Mutations in a minibinder against a UpxY family transcription antiterminator

The binder covers a largely hydrophobic surface, edged with charged residues, on a UpxY family transcription antiterminator from a Cloacimonadota bacterium. Strands, loops and a helix form this surface, and two helices of the 63-residue minibinder lie across it. All structures and effects on binding are computed, not measured.

Target sequence, possibly a single domain: MNSRDTLSREWYALYTKSHFERKVNDILSKKKITTFLPLRRGKARIAGSFRFTKVPLFRSYLFINISLNSQEYYNILDTTGVSYIVKKGNIPCPVSSEIIESLQNLVEKMSSEVSVITQIKRGERVRIIKGPLRGTIGEMLKVDNRKYKFVVNVGILGRSVEVLIPPEYVISI

Starting binder: MSESEEMVEFLEALMDIIYEMYEEFADDPSEEAEEKRRIAMKLYARLLAMLSEEEAEVEREAQ

The two are predicted to dock like this:
């Protein structure tokens, strides 16, 4: 006779292959496994327009809430992109719920951050609001997906110069 | 890599992220940012204590 839940559910850290964090999170969520993938804003995704998107804050890690003696454990290990559950002494090591809650609070969107996330289209006039080029007006050209920055054309000393600017340093005008 | 090293690497990586988040809030005077800085500092200190304990245990096992 099987016990359905002889161990309490705990949080664990799951190590994934590089760049598989979101894919693994999506797969596990569809399997109804409770997960937490810390995300940040400030990355742009090109899909016909420039926009900010959420990206993994904690590379190659996400958190799962499971019982170790459940089918969930085996389903996780069989998931493409999963490398291992973080262990101590050959046993998966729980992460306290207080740590998870603190991290969730830290990644929670701030009220002031809402105004920073703006779709900025190619050709749009922009103002640089932080950094050494603060106050400069330029033209949005494209997003550099590898560096997660905007490429902005600015005029400096009568010349057009392409510069890479963090998205949060730029507003549409 | 050994399972003890897995926990040490996890704690180190998490502490790096918390430090970076603290730095992102460093110049923001808002109450929301002050609260996040306090949470980050407390979490960092807790993780540091955990890391110190894990490293001591790894050293004992290696002897």
């Amino acid at each position: 006779m099987n016990s359905r839940d002889t161990l309490s559910r705990e949080w664990y850290a799951l190590y994934t292959k590089s760049h598989f964090e979101r894919k693994v999170n999506d797969i596990l969520s569809k399997k109804k496994i409770t997960t937490f993938l810390p995300l940040r804003r400030g990355k742009a995704r090109i899909a016909g327009s420039f926009r900010f998107t959420k990206v993994p804050l904690f590379r190659s890690y996400l958190f799962i809430n499971i019982s170790l003696n459940s089918q969930e454990y085996y389903n996780i290990l069989d998931t493409t992109g999963v490398s291992y559950i973080v262990k101590k002494g050959n046993i998966p090591c729980p992460v306290s719920s207080e740590i998870i809650e603190s991290l969730q609070n830290l990644v929670e969107k701030m009220s002031s951050e809402v105004s920073v996330i703006t779709q900025i289209k190619r050709g749009e006039r922009v103002r640089i609001i932080k950094g050494p080029l603060r106050g400069t007006i330029g033209e949005m050209l494209k997003v550099d997906n590898r560096k997660y920055k905007f490429v902005v054309n600015v005029g400096i000393l009568g010349r057009s110069v392409e510069v890479l600017i963090p998205p949060e340093y730029v507003i549409s005008i | 890599m050994s399972e003890s090293e897995e926990m040490v690497e996890f704690l180190e990586a998490l502490m790096d992220i918390i430090y970076e988040m603290y730095e992102e809030f460093a110049d923001d005077p808002s109450e929301e940012a002050e609260e996040k800085r306090r949470i980050a500092m407390k979490l960092y200190a807790r993780l540091l204590a955990m890391l110190s304990e894990e490293e001591a245990e790894v050293e004992r096992e290696a002897q």

Each design mutates the incumbent, the best binder so far. Mutated residues belong to the binder, and their contact partners to the target.

The first design combines E6Y in helix 1 with I39Y in helix 2. Glu6 rests on Tyr84 and hydrogen-bonds to the Lys87 backbone, while Ile39 contacts Ser102, Asn105 and Leu106. Predicted affinity decreases sharply. Tyr6 loses the hydrogen bond, and Tyr39 trades Ser102 and Leu106 for Lys109, suggesting that its ring fits poorly against the target helix.

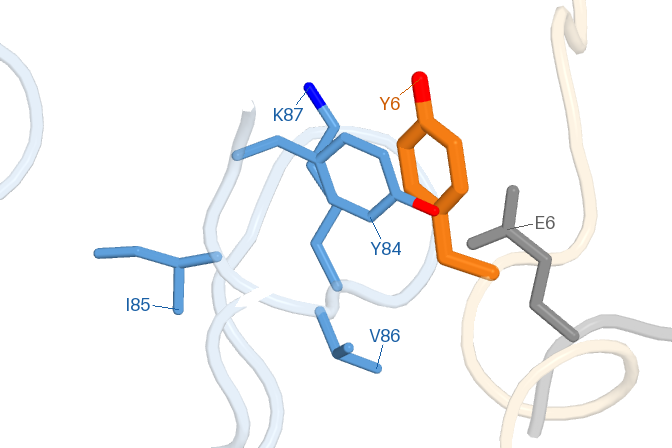
E6Y beside target Tyr84 and Lys87, with the old side chain gray, the new one orange and target residues blue. These views use one predicted model apiece and draw its polar contacts as dashes; the text follows the consensus of the predictions, so the two can differ.

E6G removes the same glutamate, while I18L alters a helix 1 residue that grazes Leu103 and Leu106. Predicted affinity decreases. Gly6 only brushes Val86 and Lys87, and Leu18 remains peripheral. Glycine's flexibility may loosen the helix, although the two effects cannot be separated.

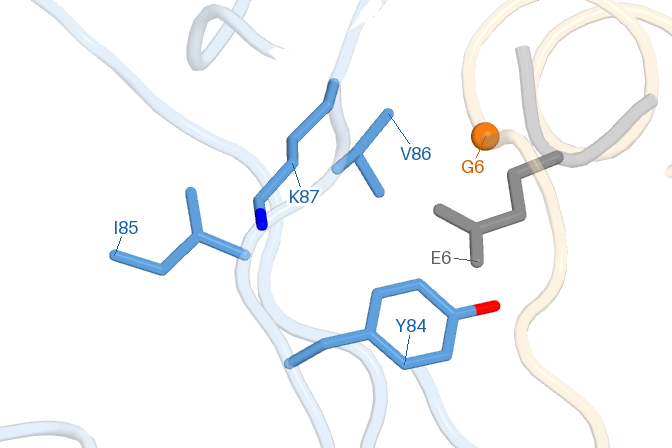
E6G near target Tyr84, Val86 and Lys87.

F10A and I18P both lie in helix 1, where Phe10 nestles among target Ala13, Phe58, Tyr61, Phe63, Val86 and Val95, and Ile18 makes glancing contact. The result is a large decrease in predicted affinity, with no reliable placement of the binder. Alanine probably leaves the hydrophobic pocket empty, and a mid-helix proline may break the fold.

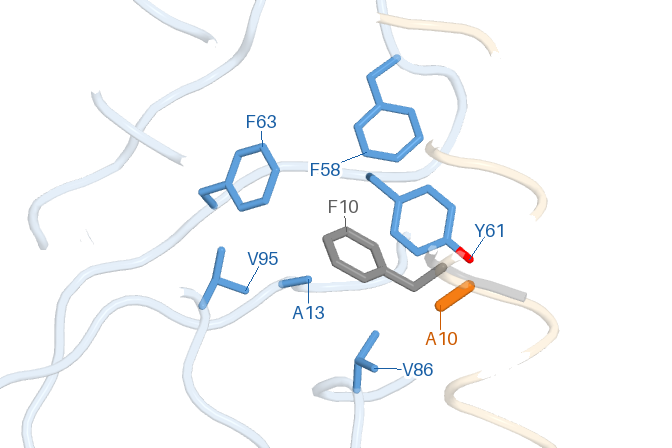
F10A laid onto the earlier pose, among target Phe58, Tyr61, Phe63 and Val86.

E6P again replaces the glutamate beside Tyr84 and Lys87, and M21L alters a helix 1 contact with Leu57, Leu106 and Val107. Predicted affinity is essentially unchanged. Leu21 keeps Leu57 and Leu106, whereas Pro6 hardly reaches the target, so the Glu6 hydrogen bond appears dispensable.

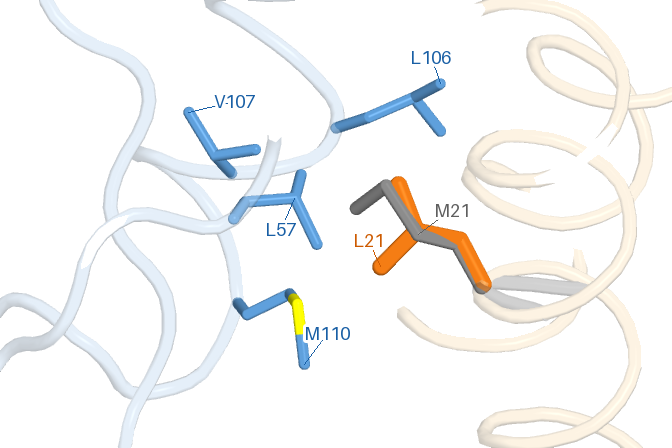
M21L near target Leu57, Leu106 and Val107, with the old binder laid onto the new pose.

Next come L14M, where the helix 1 leucine lies against Phe58 and Leu103, and D28R, where the loop aspartate skims Met110. Predicted affinity increases, and this design becomes the incumbent. Met14 also reaches Phe63, while Arg28 stays marginal. A longer, flexible side chain may suit the aromatic patch, though neither mutation is tested alone.

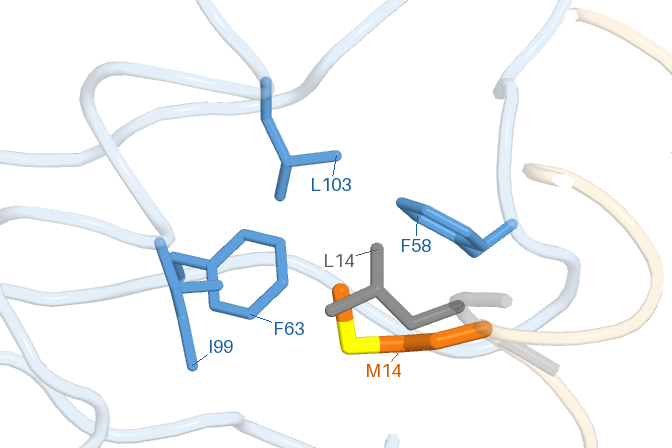
L14M beside target Phe58, Phe63 and Leu103.

R28E reverses the loop charge near Met110, and L47A shortens a helix 2 residue that grazes Ile99. A decrease in predicted affinity follows. Glu28 forms a salt bridge with Lys149, but Ala47 loses touch with the target and binder Met14 leaves Leu103. Lost hydrophobic packing may outweigh the new charge pair.

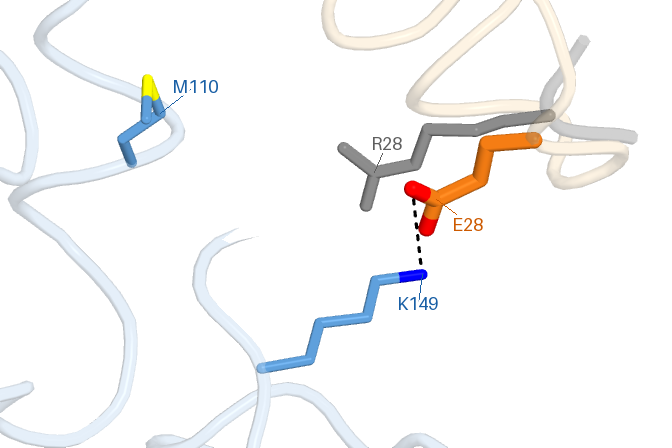
R28E with target Met110 and Lys149.

I18S is paired with K36Q. Ile18 brushes Phe58, Leu103 and Leu106; Lys36, in helix 2, hydrogen-bonds to the Leu106 backbone and lies along Lys109 and Met110. Predicted affinity decreases steeply. The binder shifts, Ser18 has no lasting contact, and Gln36 only skims Leu106 and Lys109. Both positions lose nonpolar surface, a plausible cause.

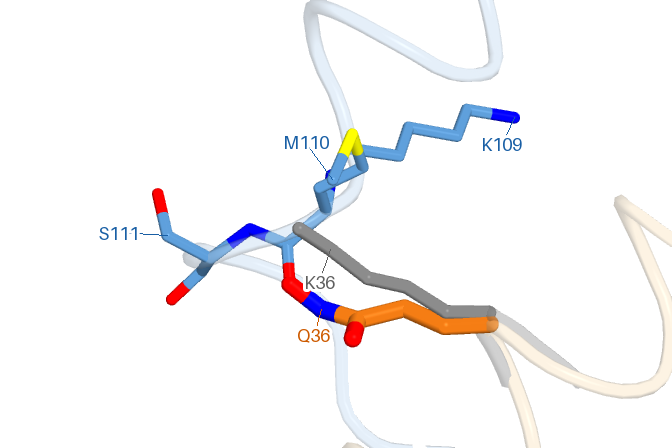
K36Q near target Lys109 and Met110, with the old binder laid onto the new pose.

In helix 2, A40T changes a residue resting on Leu106, and K42R one with no lasting target contact. Here predicted affinity decreases. Thr40 still meets Leu106 and Arg42 stays free, so the contacts offer no explanation.

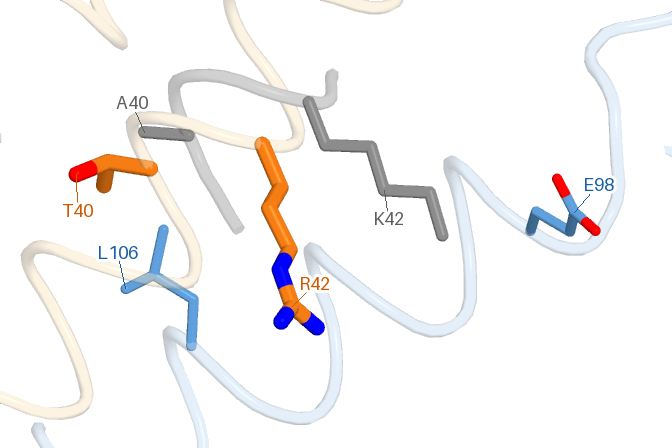
A40T and K42R with target Glu98 and Leu106.

E6D shortens the glutamate that contacts Tyr84 and now also forms a salt bridge with Lys87, while M50W enlarges a helix 2 residue on Ile99. Predicted affinity holds steady. Asp6 retains only Tyr84, and Trp50 adds Val95. The changes may offset each other, or both may matter little.

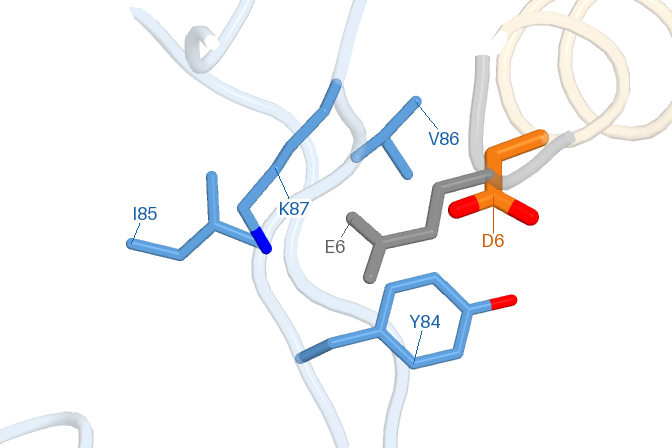
E6D beside target Tyr84 and Lys87.

I17F and M21Y place aromatic rings in helix 1, where Ile17 contacts Leu57 and Phe58, and Met21 contacts Leu57 and Leu106. Predicted affinity decreases substantially. Phe17 exchanges Leu57 for Arg59, while Tyr21 adds Arg40 and a hydrogen bond to the Leu106 backbone. Despite these additions, the rings together may be too bulky around Leu57.

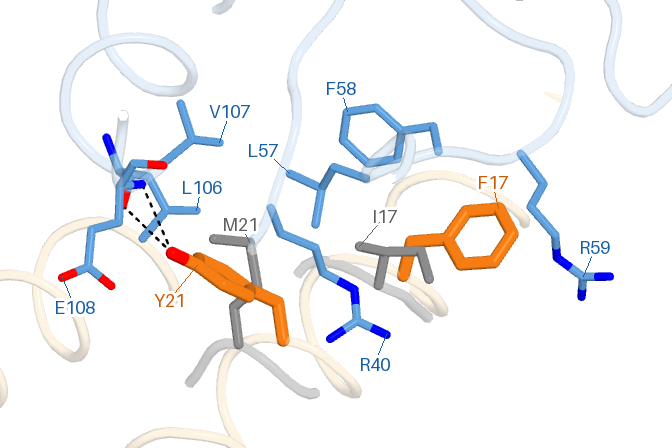
M21Y and I17F among target Arg40, Leu57, Phe58, Arg59 and Leu106.

M7Q alters the helix 1 contact with Cys93, and E32Y replaces a helix 2 glutamate that touches Met110 near the like-charged Glu113. The pair decreases predicted affinity. Gln7 keeps Cys93, but Tyr32 contacts Lys109 instead of Met110. Reduced nonpolar contact with Cys93 and Met110 may cost more than removing the repulsion gains.

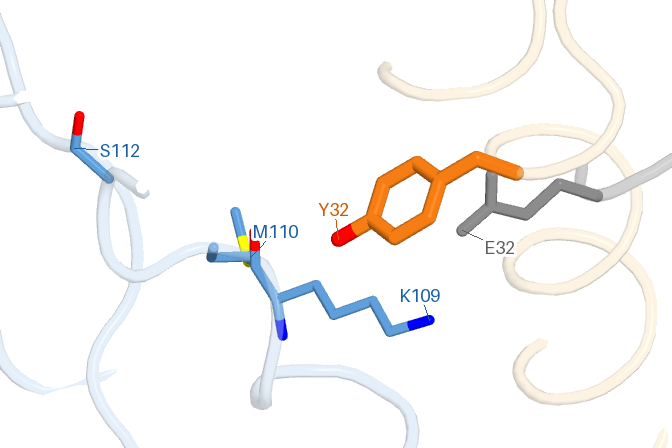
E32Y near target Lys109 and Met110.

I17V and L43V trim Ile17, on Leu57 and Phe58, and helix 2 Leu43, on Ile99, Ser102 and Leu103. Predicted affinity decreases. Val17 keeps its partners, whereas Val43 loses Ile99 and scarcely reaches the others, suggesting that valine is too short there.

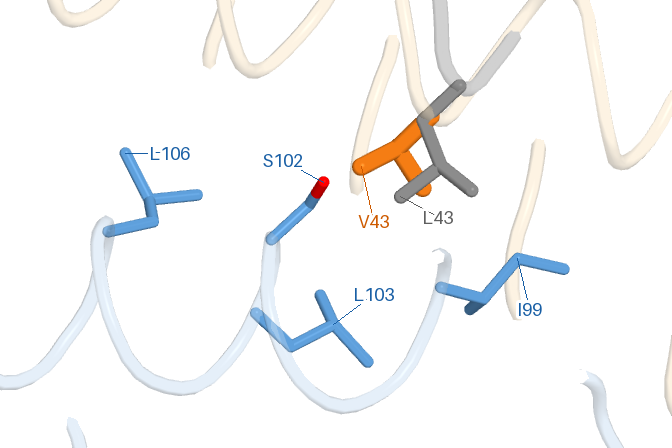
L43V facing target Ile99, Ser102 and Leu103.

M21I changes the methionine on Leu57 and Leu106, and K36I the lysine that hydrogen-bonds to Leu106 and contacts Lys109 and Met110. Predicted affinity increases, making this the incumbent. Ile21 adds Met110, and Ile36 sits against Leu106, Lys109, Met110 and Glu113. Binder Ser30 gains a hydrogen bond to Glu113, and binder Glu24 replaces Glu20 in a salt bridge with Arg40. Together, the isoleucines probably cover Leu106 and Met110 more snugly.

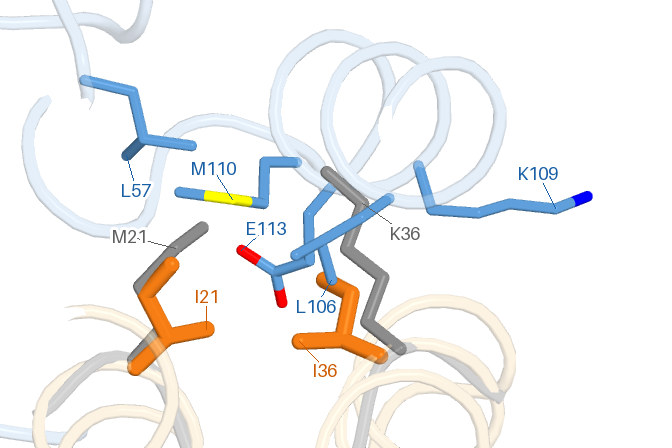
K36I and M21I around target Leu57, Leu106, Met110 and Glu113, with the old binder laid onto the new pose.

A13L enlarges a helix 1 alanine that grazes Phe58 and Tyr61, while E54D shortens a helix 2 glutamate salt-bridged to Lys88. Predicted affinity barely moves. Leu13 settles against Tyr61 and Asp54 preserves the bridge, so both sites appear to tolerate a change in length.

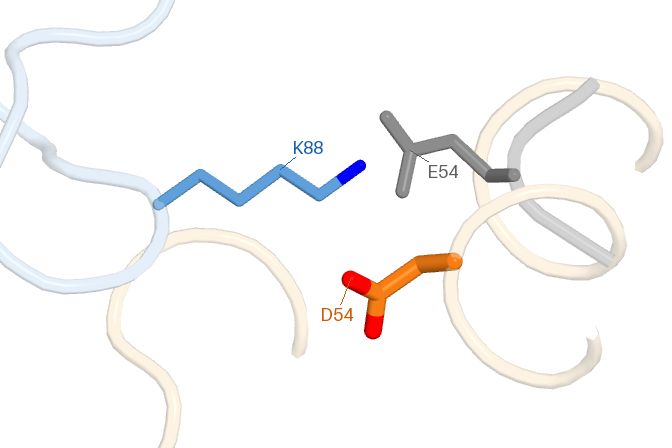
E54D beside target Lys88.

F10L replaces the ring among target Ala13, Tyr61, Phe63, Val86 and Val95, and E57W removes another helix 2 salt bridge to Lys88. No appreciable change in predicted affinity results. Leu10 retains Ala13, Tyr61 and Val86, and Trp57 lies against Lys88 and Gly89. Leucine may fill enough of the pocket, unless tryptophan masks a loss.

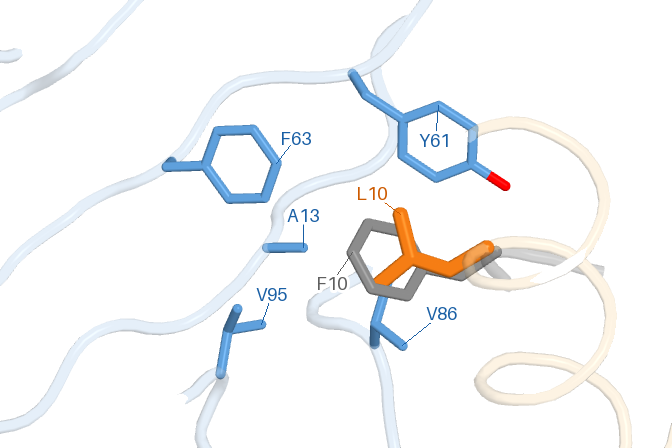
F10L among target Ala13, Tyr61, Phe63, Val86 and Val95.

I18V shortens the residue brushing Phe58, Leu103 and Leu106, and E57R reverses the charge paired with Lys88. Predicted affinity stays level. Val18 has no lasting contact, and Arg57 rests against Lys88 despite their like charges, suggesting that the salt bridge contributes little.

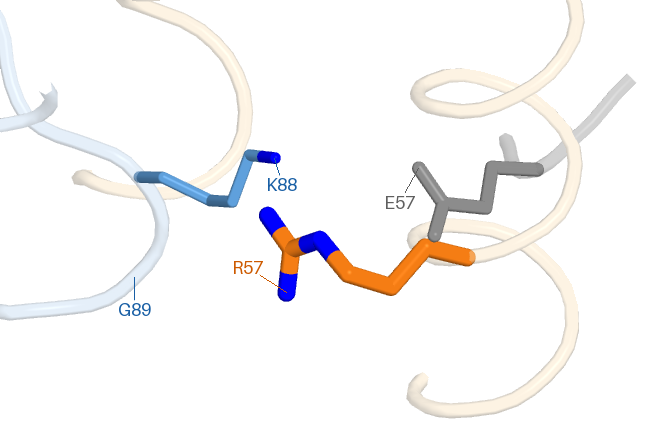
E57R near target Lys88 and Gly89.

L47F, at a leucine now without lasting target contact, accompanies E57R at the Lys88 salt bridge. Predicted affinity increases, and the design takes over as incumbent. Phe47 reaches Ile99, Arg57 contacts Lys88, and binder Ile18 gains Phe58, although binder Glu54 loses its salt bridge. Since E57R brought no gain alongside I18V, the ring covering Ile99 is the likelier cause.

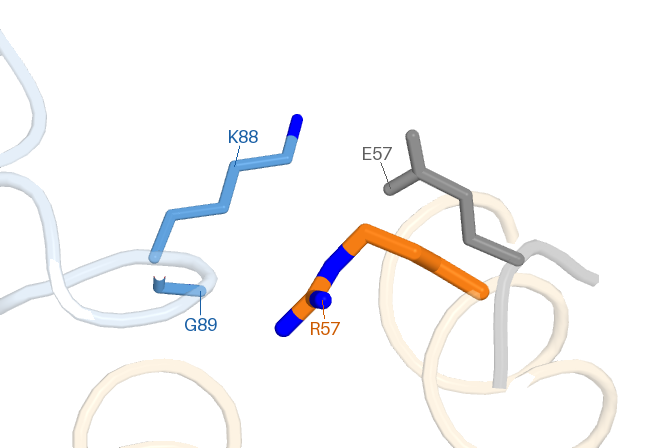
E57R with target Lys88 and Gly89.

E3P and M7R alter early helix 1, where Glu3 contacts Lys87 and Met7 contacts Cys93. Predicted affinity is about the same. Pro3 and Arg7 keep those partners, and Arg7 also meets Lys88, where added packing may balance charge repulsion.

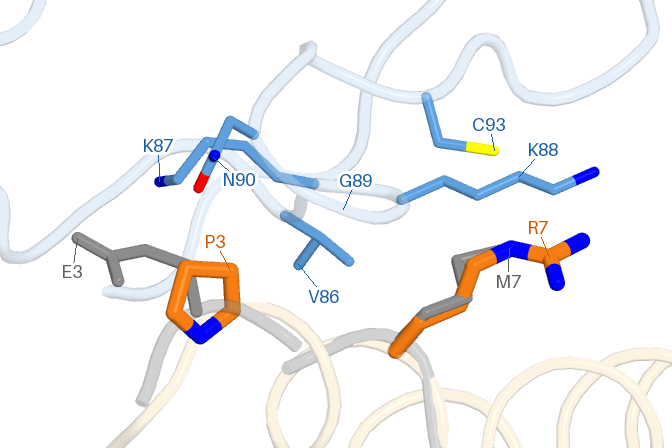
M7R and E3P near target Lys87, Lys88 and Cys93.

The best design overall carries L14M, D28R, M21I, K36I, L47F and E57R. Its predicted affinity is far above that of the starting binder, and its interface is modelled with confidence.

Final binder: MSESEEMVEFLEAMMDIIYEIYEEFADRPSEEAEEIRRIAMKLYARFLAMLSEEEARVEREAQ

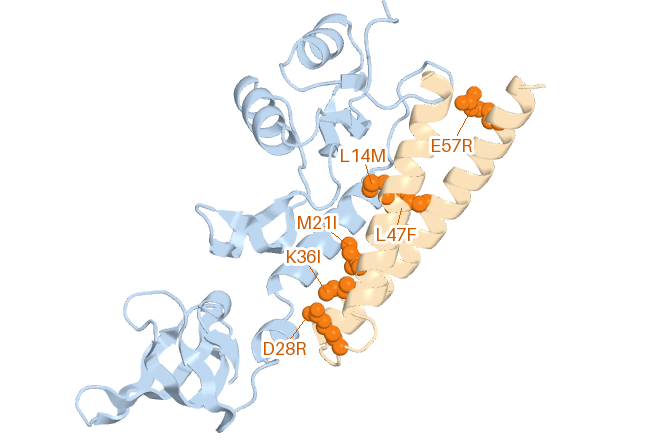
The final complex, with the target pale blue, the binder pale orange and side chains that differ from the start as orange spheres.

The predictions favor continuous, well-fitted hydrophobic coverage of this target, although paired mutations leave individual contributions uncertain. In helix 1, the favored residues are phenylalanine or leucine at position 10, against Tyr61 and Val86; methionine at 14, reaching Phe63; and aliphatic side chains at 17 and 21, around Leu57. In helix 2, they are isoleucine at 36 and 39 and leucine at 43, along the target helix, and phenylalanine at 47, over Ile99. Binder Glu24, Arg28 and Ser30 supply polar contacts to Arg40 and Glu113 in the final model, whereas salt bridges to Lys87 and Lys88 appear optional.

The predictions argue against aromatic rings at 17 and 21 together, tyrosine at 39, and glycine or mid-helix proline in helix 1. They also disfavor small residues at 10, 43 and 47, and serine at 18 combined with glutamine at 36.